Tuning an antibody against a tetratricopeptide repeat protein

The surface this antibody covers lies at the N-terminal end of a tetratricopeptide repeat protein from a Saprospiraceae bacterium. It spans two helices and adjoining loops, where leucines and aromatic rings sit among charged side chains. The binder is an Fv, a pair of heavy and light variable domains.

Target: MDRVALLTSYLEETPDDPFLHFALAQEYANQQKTEEAIKKYEYLLREHPDYVGTYYHAGQAYEQLDNAERAMEIYNLGINVALRLQDKHSASELEGVKMLLEEKL

Starting binder: VH: QVQLVQSGAEVKKPGSSVKVSCKASGGTSRYDSVSWVRQAPGQGLEWMGGIFLLGGTANYAQKFQGRVTITADESTSTAYMELSSLRSEDTAVYYCARDLEFNFYLEFWGQGTLVTVSS VL: DIQMTQSPSSLSASVGDRVTITCRASQSIRNDLNWYQQKPGKAPKLLIYAASNLQSGVPSRFSGSGSGTDFTLTISSLQPEDFATYYCQQYGNFPYTFGQGTKVEIK

Predicted structure:
């Protein structure tokens, strides 16, 4: 069974479920289809901006494509969202990867 | 914190059936799946099948197709595996294992249930 | 079904040794491979997922590598608690399949 096909079939029943879109993005990333993963992360950033898990992984995906500018933007957006939602753990994680990226520039 | 507790050991006669339960506690999700893996004495691990809790879709290894039924009751957080037409070579420890949220790897395992099939 | 072949089936080693166990898939599974450790009378324990990712709480002396059909589990410096049987398992296609296991014994 193809895992992308499985997740896609569940999305046919609940097309707006952010968890399923995120799971599909993570599967594309696991398959090293980084550009397909990014399309899903950008859908999540647009349609589910409060789905905090997106920001870390989308930023990492853009770093893999050597797009530090977009990665930095996404980390900053994610920190703002995490702080607004009082998610200190996510905010701390995003600050950490932001600092690591800054050190490379 | 996910814990899986299985039902106790069973002794069965050839030709009968066994149903093993696997109760989950802790941080579980409807996006999880449960697999059943058996191990005969002195042998390796053998995947029998599994169920995706979202949609209730079960998948079986061909060797067990027609003899095994895997189900789940989300109201009690319990998965079940029933194996019919038991033979002596079905003597094994039966494990349940849980994949969290479409990660597709078996992170949490039950303690195992010994099923002995003898006359 | 995808057949998983482990090598060796058993090995003897001393504390401090570097141990390498290999696993070969009968067809490409990309990186969809897990490694498990099992001690007698206990359930398997996940060590490595997706070929090379170390599970939380697993010591850093364990590492995994490979993709496609050939995979390796390495224990950089064997410890007394590492004497166990190790299994690879593919999850690229159903049914999931395990290798035959590699028993690591004290020399």
């Amino acid at each position: 069974m193809d895992r992308v096909a499985l997740l896609t079939s569940y999305l046919e029943e609940t097309p707006d479920d952010p968890f399923l879109h995120f799971a599909l993005a993570q599967e594309y990333a696991n398959q090293q289809k980084t550009e397909e993963a990014i399309k899903k992360y950008e859908y999540l950033l647009r349609e589910h901006p409060d789905y905090v898990g997106t920001y870390y992984h989308a930023g990492q995906a853009y770093e893999q494509l050597d797009n530090a500018e977009r990665a930095m933007e996404i980390y900053n957006l994610g920190i703002n969202v995490a702080l607004r939602l009082q998610d200190k753990h996510s905010a701390s994680e995003l600050e950490g990867v932001k600092m690591l990226l800054e050190e490379k520039l | 914190q996910v814990q899986l507790v299985q039902s106790g050991a069973e002794v069965k006669k050839p030709g009968s059936s066994v149903k093993v339960s696997c109760k989950a506690s802790g941080g579980t999700s409807r996006y999880d799946s449960v697999s059943w893996v058996r191990q005969a004495p002195g042998q390796g691990l053998e995947w029998m099948g599994g169920i995706f809790l979202l949609g209730g879709t079960a998948n079986y290894a061909q060797k067990f197709q027609g003899r095994v039924t895997i189900t789940a009751d989300e109201s009690t957080s319990t998965a079940y595996m029933e194996l019919s037409s038991l033979r002596s070579e079905d003597t094994a420890v039966y494990y349940c294992a849980r994949d969290l949220e479409f990660n597709f790897y078996l992170e949490f395992w039950g303690q195992g249930t010994l099923v002995t099939v003898s006359s | 079904d995808i057949q998983m072949t482990q090598s060796p089936s058993s090995l003897s080693a001393s504390v401090g040794d570097r141990v390498t166990i290999t696993c070969r898939a009968s067809q490409s599974i990309r990186n969809d491979l897990n490694w498990y450790q099992q001690k007698p009378g206990k359930a398997p324990k996940l060590l490595i997922y997706a070929a090379s990712n170390l599970q939380s709480g697993v010591p850093s002396r364990f590492s995994g590598s490979g993709s496609g059909t050939d995979f390796t589990l390495t224990i950089s410096s064997l410890q007394p608690e590492d004497f166990a049987t190790y299994y690879c398992q593919q999850y690229g296609n159903f049914p999931y399949t395990f290798g035959q296991g590699t028993k690591v014994e004290i020399k």

All structures and binding effects here are computed, not measured. Numbering is sequential along each chain, and binder positions are marked heavy or light. Each variant is built from and compared with the incumbent, the best design so far.

1. Light Asn31, in CDR-L1, only grazes target Asn30. How does light Asn31→Gly alter recognition? Prediction: recognition is essentially unchanged, and the incumbent stays. Glycine makes no steady contact, so the amide probably contributes little.

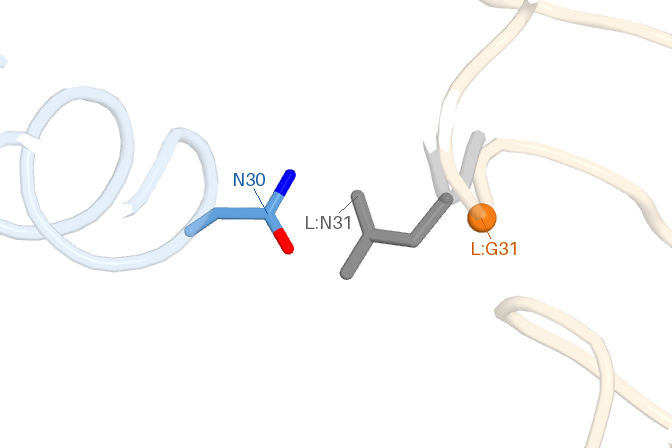
Light Asn31→Gly beside target Asn30, with the old side chain gray, the new one orange and the target's residues blue. Here and below, any dashes link polar atoms that lie close in one sampled model; some don't hold up in repeat predictions, and the text doesn't count them.

2. Light Asn93, in CDR-L3, brushes target Met1. Does light Asn93→Gly give the target a stronger partner? Prediction: no, an equivalent one, which is not kept. Glycine has no stable contact, and a new salt bridge from light Arg30 to target Glu27 brings no net gain.

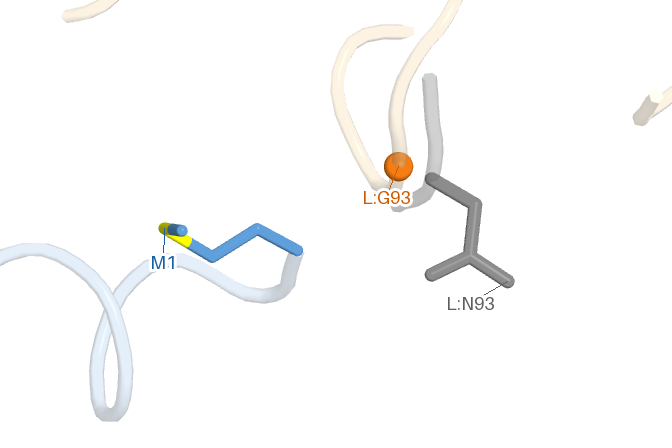
Light Asn93→Gly beside target Met1.

3. Heavy Phe104, in CDR-H3, rests against target Arg3 and Leu6. Would ordering heavy Phe104→Trp get us a better binder? Prediction: yes, a better one, and it becomes the incumbent. Tryptophan lies against target Met1 and Arg3, where its broader ring plausibly covers more of their long side chains.

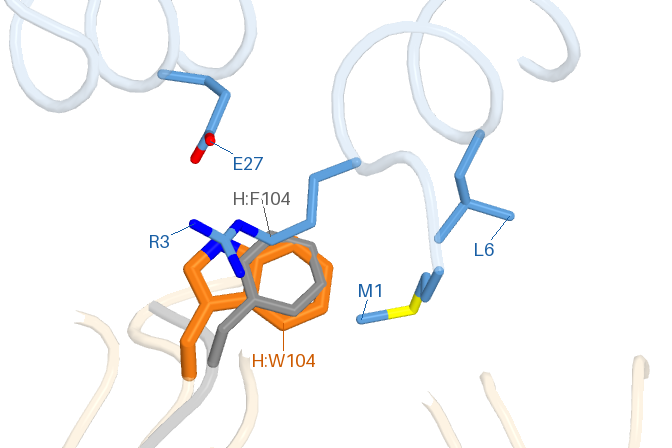
Heavy Phe104→Trp with target Met1, Arg3, Leu6 and Glu27.

4. Heavy Trp104 now touches target Met1 and Arg3. What does heavy Trp104→Tyr do to recognition? Prediction: recognition worsens, so tryptophan stays. Tyrosine keeps only Arg3, although heavy Thr57 gains a hydrogen bond to target Tyr10. The site seems to prefer the larger nonpolar face.

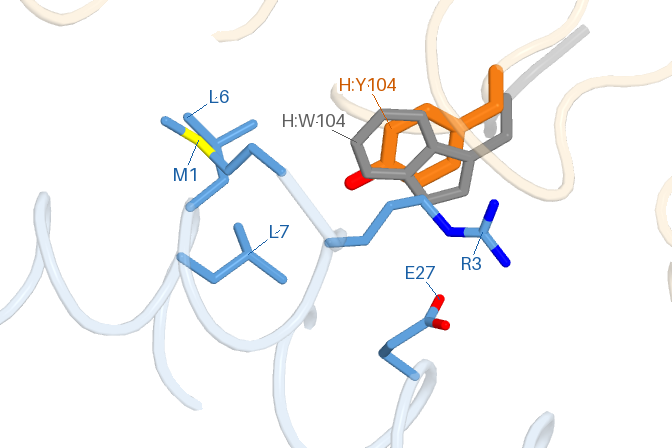
Heavy Trp104→Tyr with target Met1, Arg3, Leu6, Leu7 and Glu27.

5. Light Phe94, in CDR-L3, leans on target Met1. Does light Phe94→His make a stronger partner? Prediction: no, a comparable one, and the incumbent holds. Histidine also meets Met1, suggesting that either flat ring serves here.

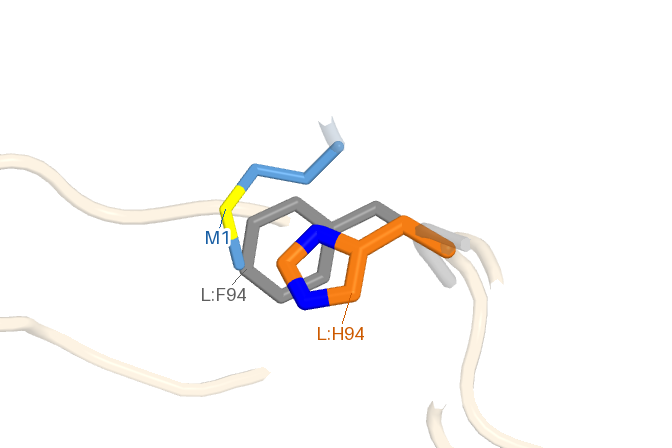
Light Phe94→His beside target Met1.

6. Heavy Phe102, in CDR-H3, nestles among target Leu7, Tyr10, Phe19 and Leu20. Light Arg30, in CDR-L1, touches target Gln31 and sits near the like-charged Arg3. Would heavy Phe102→Tyr/light Arg30→Asn be a better binder to order? Prediction: no, a far worse one, and both edits are dropped. The model cannot place this antibody with confidence. Burying a hydroxyl in a greasy patch could be costly, but neither edit can be blamed alone.

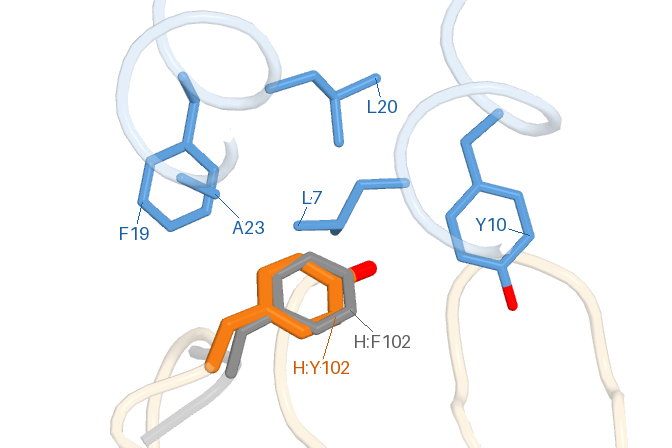
Heavy Phe102→Tyr with target Leu7, Tyr10, Phe19, Leu20 and Ala23.

7. Heavy Leu100, in CDR-H3, has no steady contact with the target. How does heavy Leu100→Arg affect recognition? Prediction: recognition is about the same, and leucine stays. Arginine finds no partner either, which likely explains why so different a side chain is tolerated.

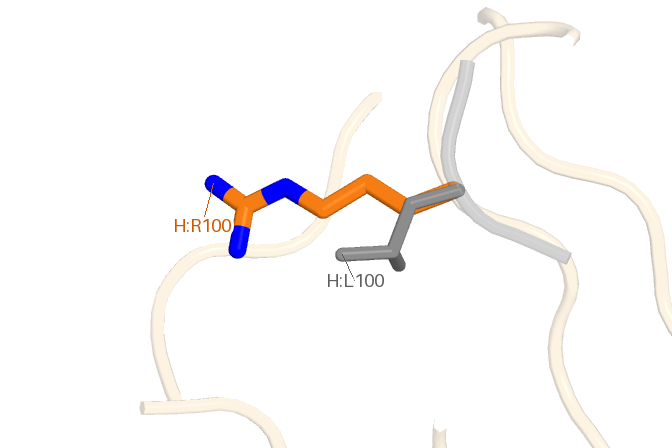
Heavy Leu100→Arg, with no target residue near enough to draw.

8. Heavy Phe52, in CDR-H2, contacts target Met1 and Leu6. Does the target gain a stronger partner from heavy Phe52→Tyr? Prediction: no, a weaker one, so phenylalanine stays. Tyrosine touches target Leu6 and Tyr10, while light Asn93 loses a hydrogen bond to the Met1 backbone. The added hydroxyl may suit this largely nonpolar surface poorly.

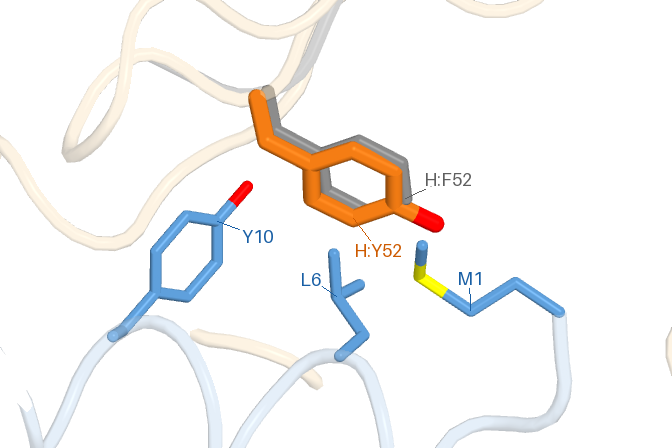
Heavy Phe52→Tyr with target Met1, Leu6 and Tyr10.

9. Light Asp32, in CDR-L1, forms a salt bridge with target Arg3. Light Tyr91, in CDR-L3, lies against the same arginine and hydrogen-bonds to it through its backbone. Would ordering light Asp32→Gly/Tyr91→Phe improve on the incumbent? Prediction: no, this is a worse binder, and it is set aside. Phenylalanine preserves the tyrosine's contacts, but the salt bridge disappears and heavy Phe52 leaves target Met1. The missing charge is the likelier cause, though the edits come together.

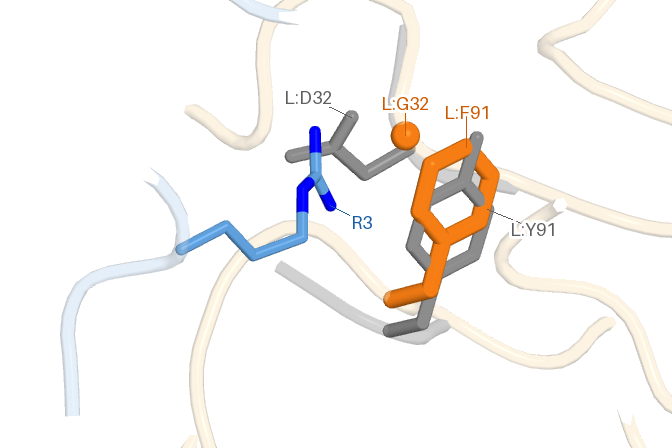
Light Asp32→Gly/Tyr91→Phe around target Arg3.

10. Heavy Glu101, in CDR-H3, sits against target Phe19. How does recognition respond to heavy Glu101→Ala? Prediction: it is effectively unchanged, and glutamate stays. Alanine still reaches Phe19, though heavy Phe52 loses target Met1. The carboxylate appears dispensable.

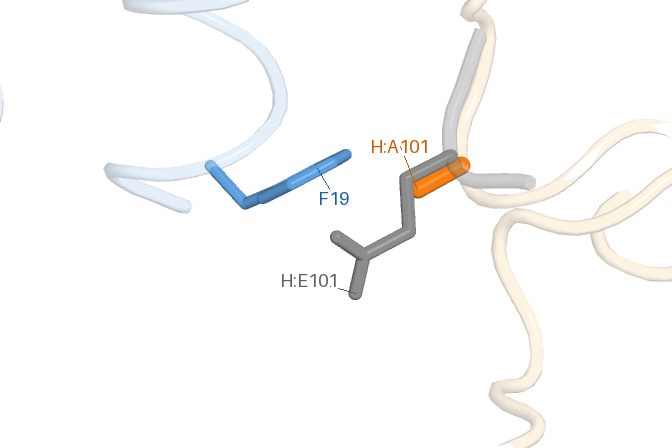
Heavy Glu101→Ala beside target Phe19.

11. Light Tyr91 meets target Arg3 with both ring and backbone. Does light Tyr91→Leu yield a stronger partner? Prediction: no, an equivalent one, leaving the incumbent in place. The backbone hydrogen bond survives, and light Asp32 now presses against Arg3, while also nearing the like-charged target Glu27. Contacts with target Met1 fall away. Apparently neither those nor the ring are essential.

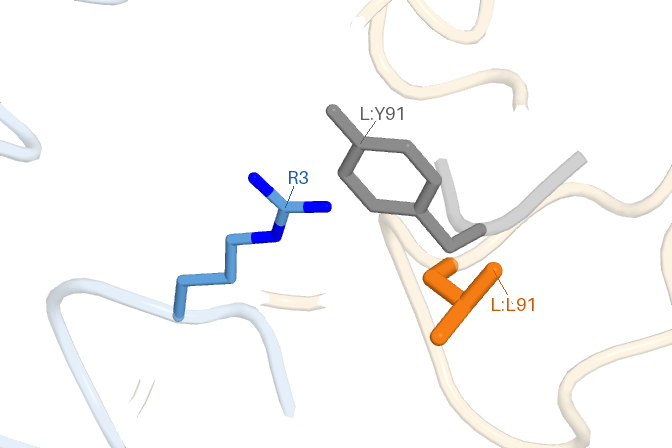
Light Tyr91→Leu beside target Arg3.

12. Heavy Phe102 occupies the patch formed by target Leu7, Tyr10, Phe19 and Leu20. Would an order for heavy Phe102→Leu bring a better binder? Prediction: yes, and it takes over as incumbent. Leucine touches only Phe19, but heavy Phe52 moves from target Met1 to Tyr10 and Leu20, and heavy Leu54 reaches target Thr14. Heavy Arg30 loses its salt bridge to target Asp17, and heavy Tyr31 loses Leu20. A smaller hydrophobic side chain may let CDR-H2 settle more snugly.

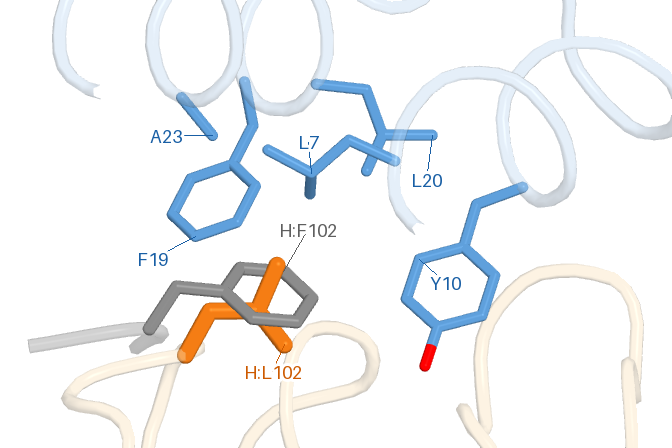
Heavy Phe102→Leu with target Leu7, Tyr10, Phe19, Leu20 and Ala23.

13. Heavy Phe52 now lies against target Tyr10 and Leu20. How does heavy Phe52→Tyr change recognition in this setting? Prediction: recognition worsens, and phenylalanine remains. Tyrosine has the same neighbours, so contacts alone do not explain the loss. Again, the hydroxyl may be costly to bury.

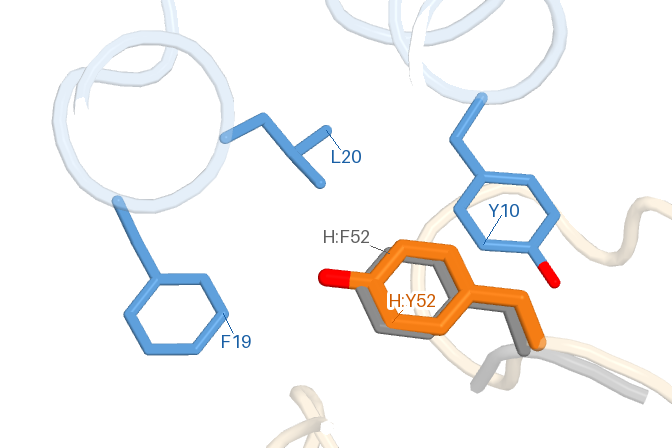
Heavy Phe52→Tyr with target Tyr10, Phe19 and Leu20.

14. Heavy Tyr31, in CDR-H1, hydrogen-bonds to target Asp17 and rests against it and Phe19. Light Phe94 touches target Met1 and Leu6, with a backbone-to-backbone hydrogen bond to Met1. Does heavy Tyr31→His/light Phe94→His offer a stronger partner? Prediction: yes, a stronger one, and both edits are carried forward. Heavy His31 retains the tyrosine's contacts, while light His94 keeps Leu6 and the backbone bond. Light Asp32 adds packing against target Arg3, and light Asn93 against target Asp2. Smaller rings may allow a closer fit. The light edit was neutral in variant 5, but on a different incumbent, so credit stays with the pair.

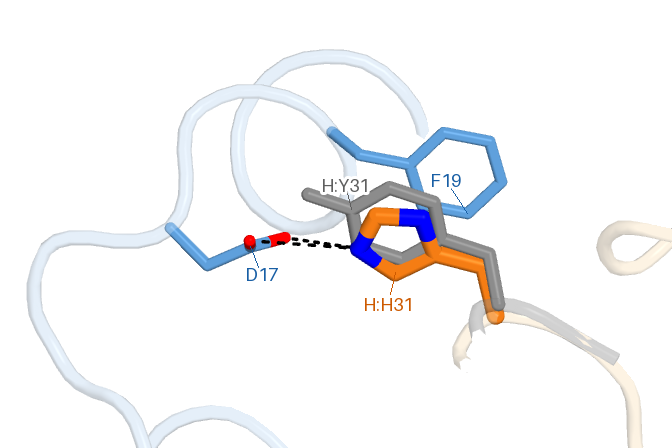
Heavy Tyr31→His with target Asp17 and Phe19.

15. Heavy Leu102 contacts target Phe19. Would we get a better binder by ordering heavy Leu102→Asp? Prediction: no, a far worse one, so leucine stays. Aspartate still touches Phe19, but probably pays heavily for shedding water to put a charge in this hydrophobic patch.

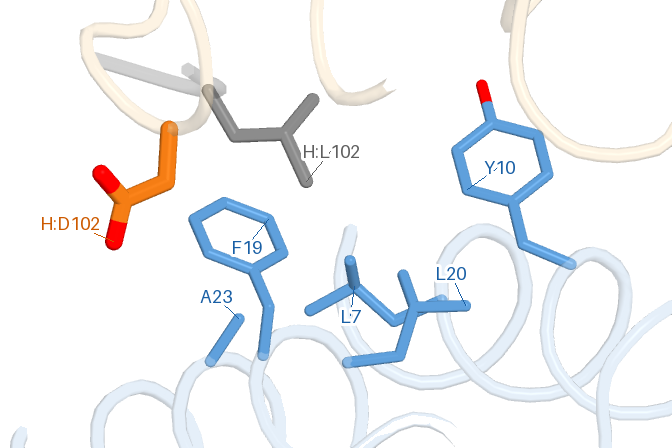
Heavy Leu102→Asp with target Leu7, Tyr10, Phe19, Leu20 and Ala23.

16. Heavy Trp104 now covers target Arg3, Leu6 and Leu7. How does heavy Trp104→Asp alter recognition? Prediction: recognition worsens, and tryptophan is retained. Aspartate forms a salt bridge with Arg3, and light Asn93 gains a hydrogen bond to the target Asp2 backbone. However, the edited position loses both leucines, and light Asp32 loses its own bridge to Arg3. Swapping one ion pair for another seems not to repay the lost nonpolar cover.

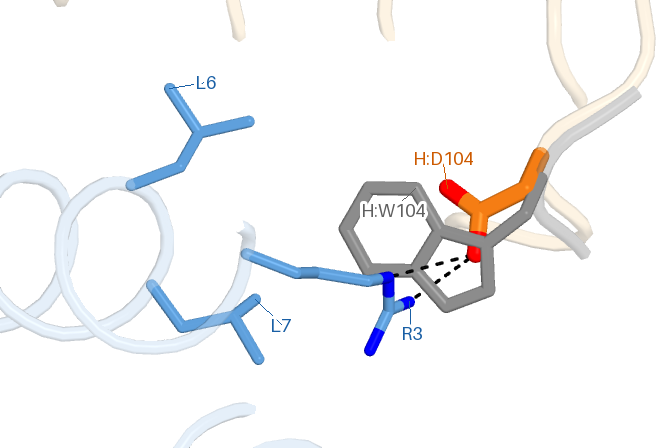
Heavy Trp104→Asp with target Arg3, Leu6 and Leu7.

17. Light Asp32 lies against target Arg3 and pairs with its charge. Does light Asp32→Lys give the target a stronger partner? Prediction: no, a much weaker one, and aspartate stays. No reliable binding arrangement emerges, plausibly because the reversed charge turns attraction into repulsion.

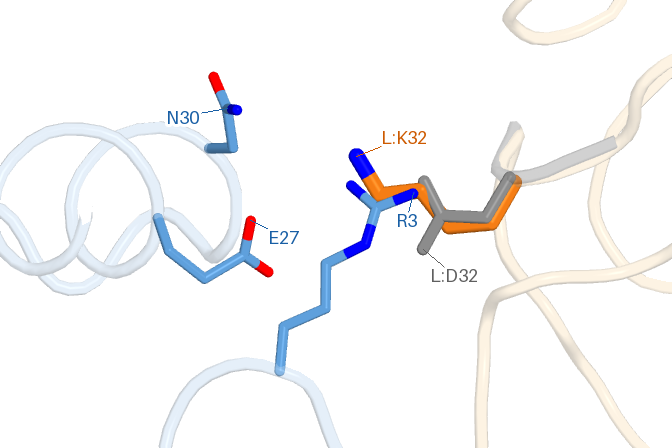
Light Asp32→Lys laid onto the incumbent's pose, with target Arg3, Glu27 and Asn30.

The best design overall is variant 14, carrying heavy Tyr31→His/Phe102→Leu/Phe104→Trp and light Phe94→His. It is predicted to bind far better than the starting antibody, with a confidently modelled interface.

Final binder: VH: QVQLVQSGAEVKKPGSSVKVSCKASGGTSRHDSVSWVRQAPGQGLEWMGGIFLLGGTANYAQKFQGRVTITADESTSTAYMELSSLRSEDTAVYYCARDLELNWYLEFWGQGTLVTVSS VL: DIQMTQSPSSLSASVGDRVTITCRASQSIRNDLNWYQQKPGKAPKLLIYAASNLQSGVPSRFSGSGSGTDFTLTISSLQPEDFATYYCQQYGNHPYTFGQGTKVEIK

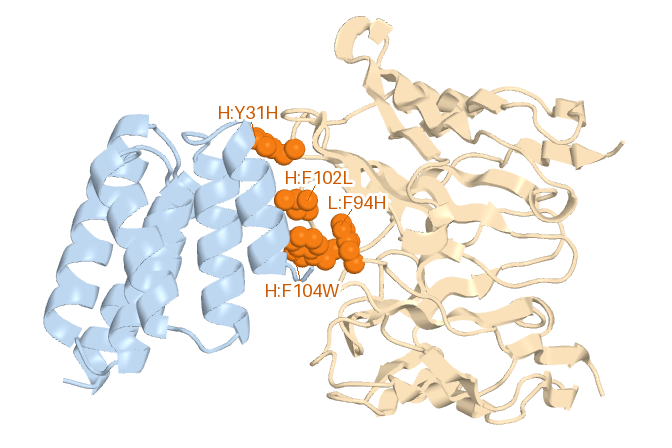
The final complex, with the target pale blue, the binder pale orange and side chains that differ from the start as orange spheres.

For this target, the predictions favor nonpolar cover from the heavy chain: tryptophan at heavy 104 over target Arg3, Leu6 and Leu7, leucine at heavy 102 against Phe19, and phenylalanine at heavy 52 against Tyr10 and Leu20. They also favor an acid at light 32 to pair with target Arg3, and histidines together at heavy 31 and light 94, facing target Asp17 and Leu6 respectively. Light 31, 91 and 93 and heavy 100 and 101 tolerate the replacements tried. The predictions argue against tyrosine at heavy 52 or 104, aspartate at heavy 102 or 104, and a positive charge at light 32.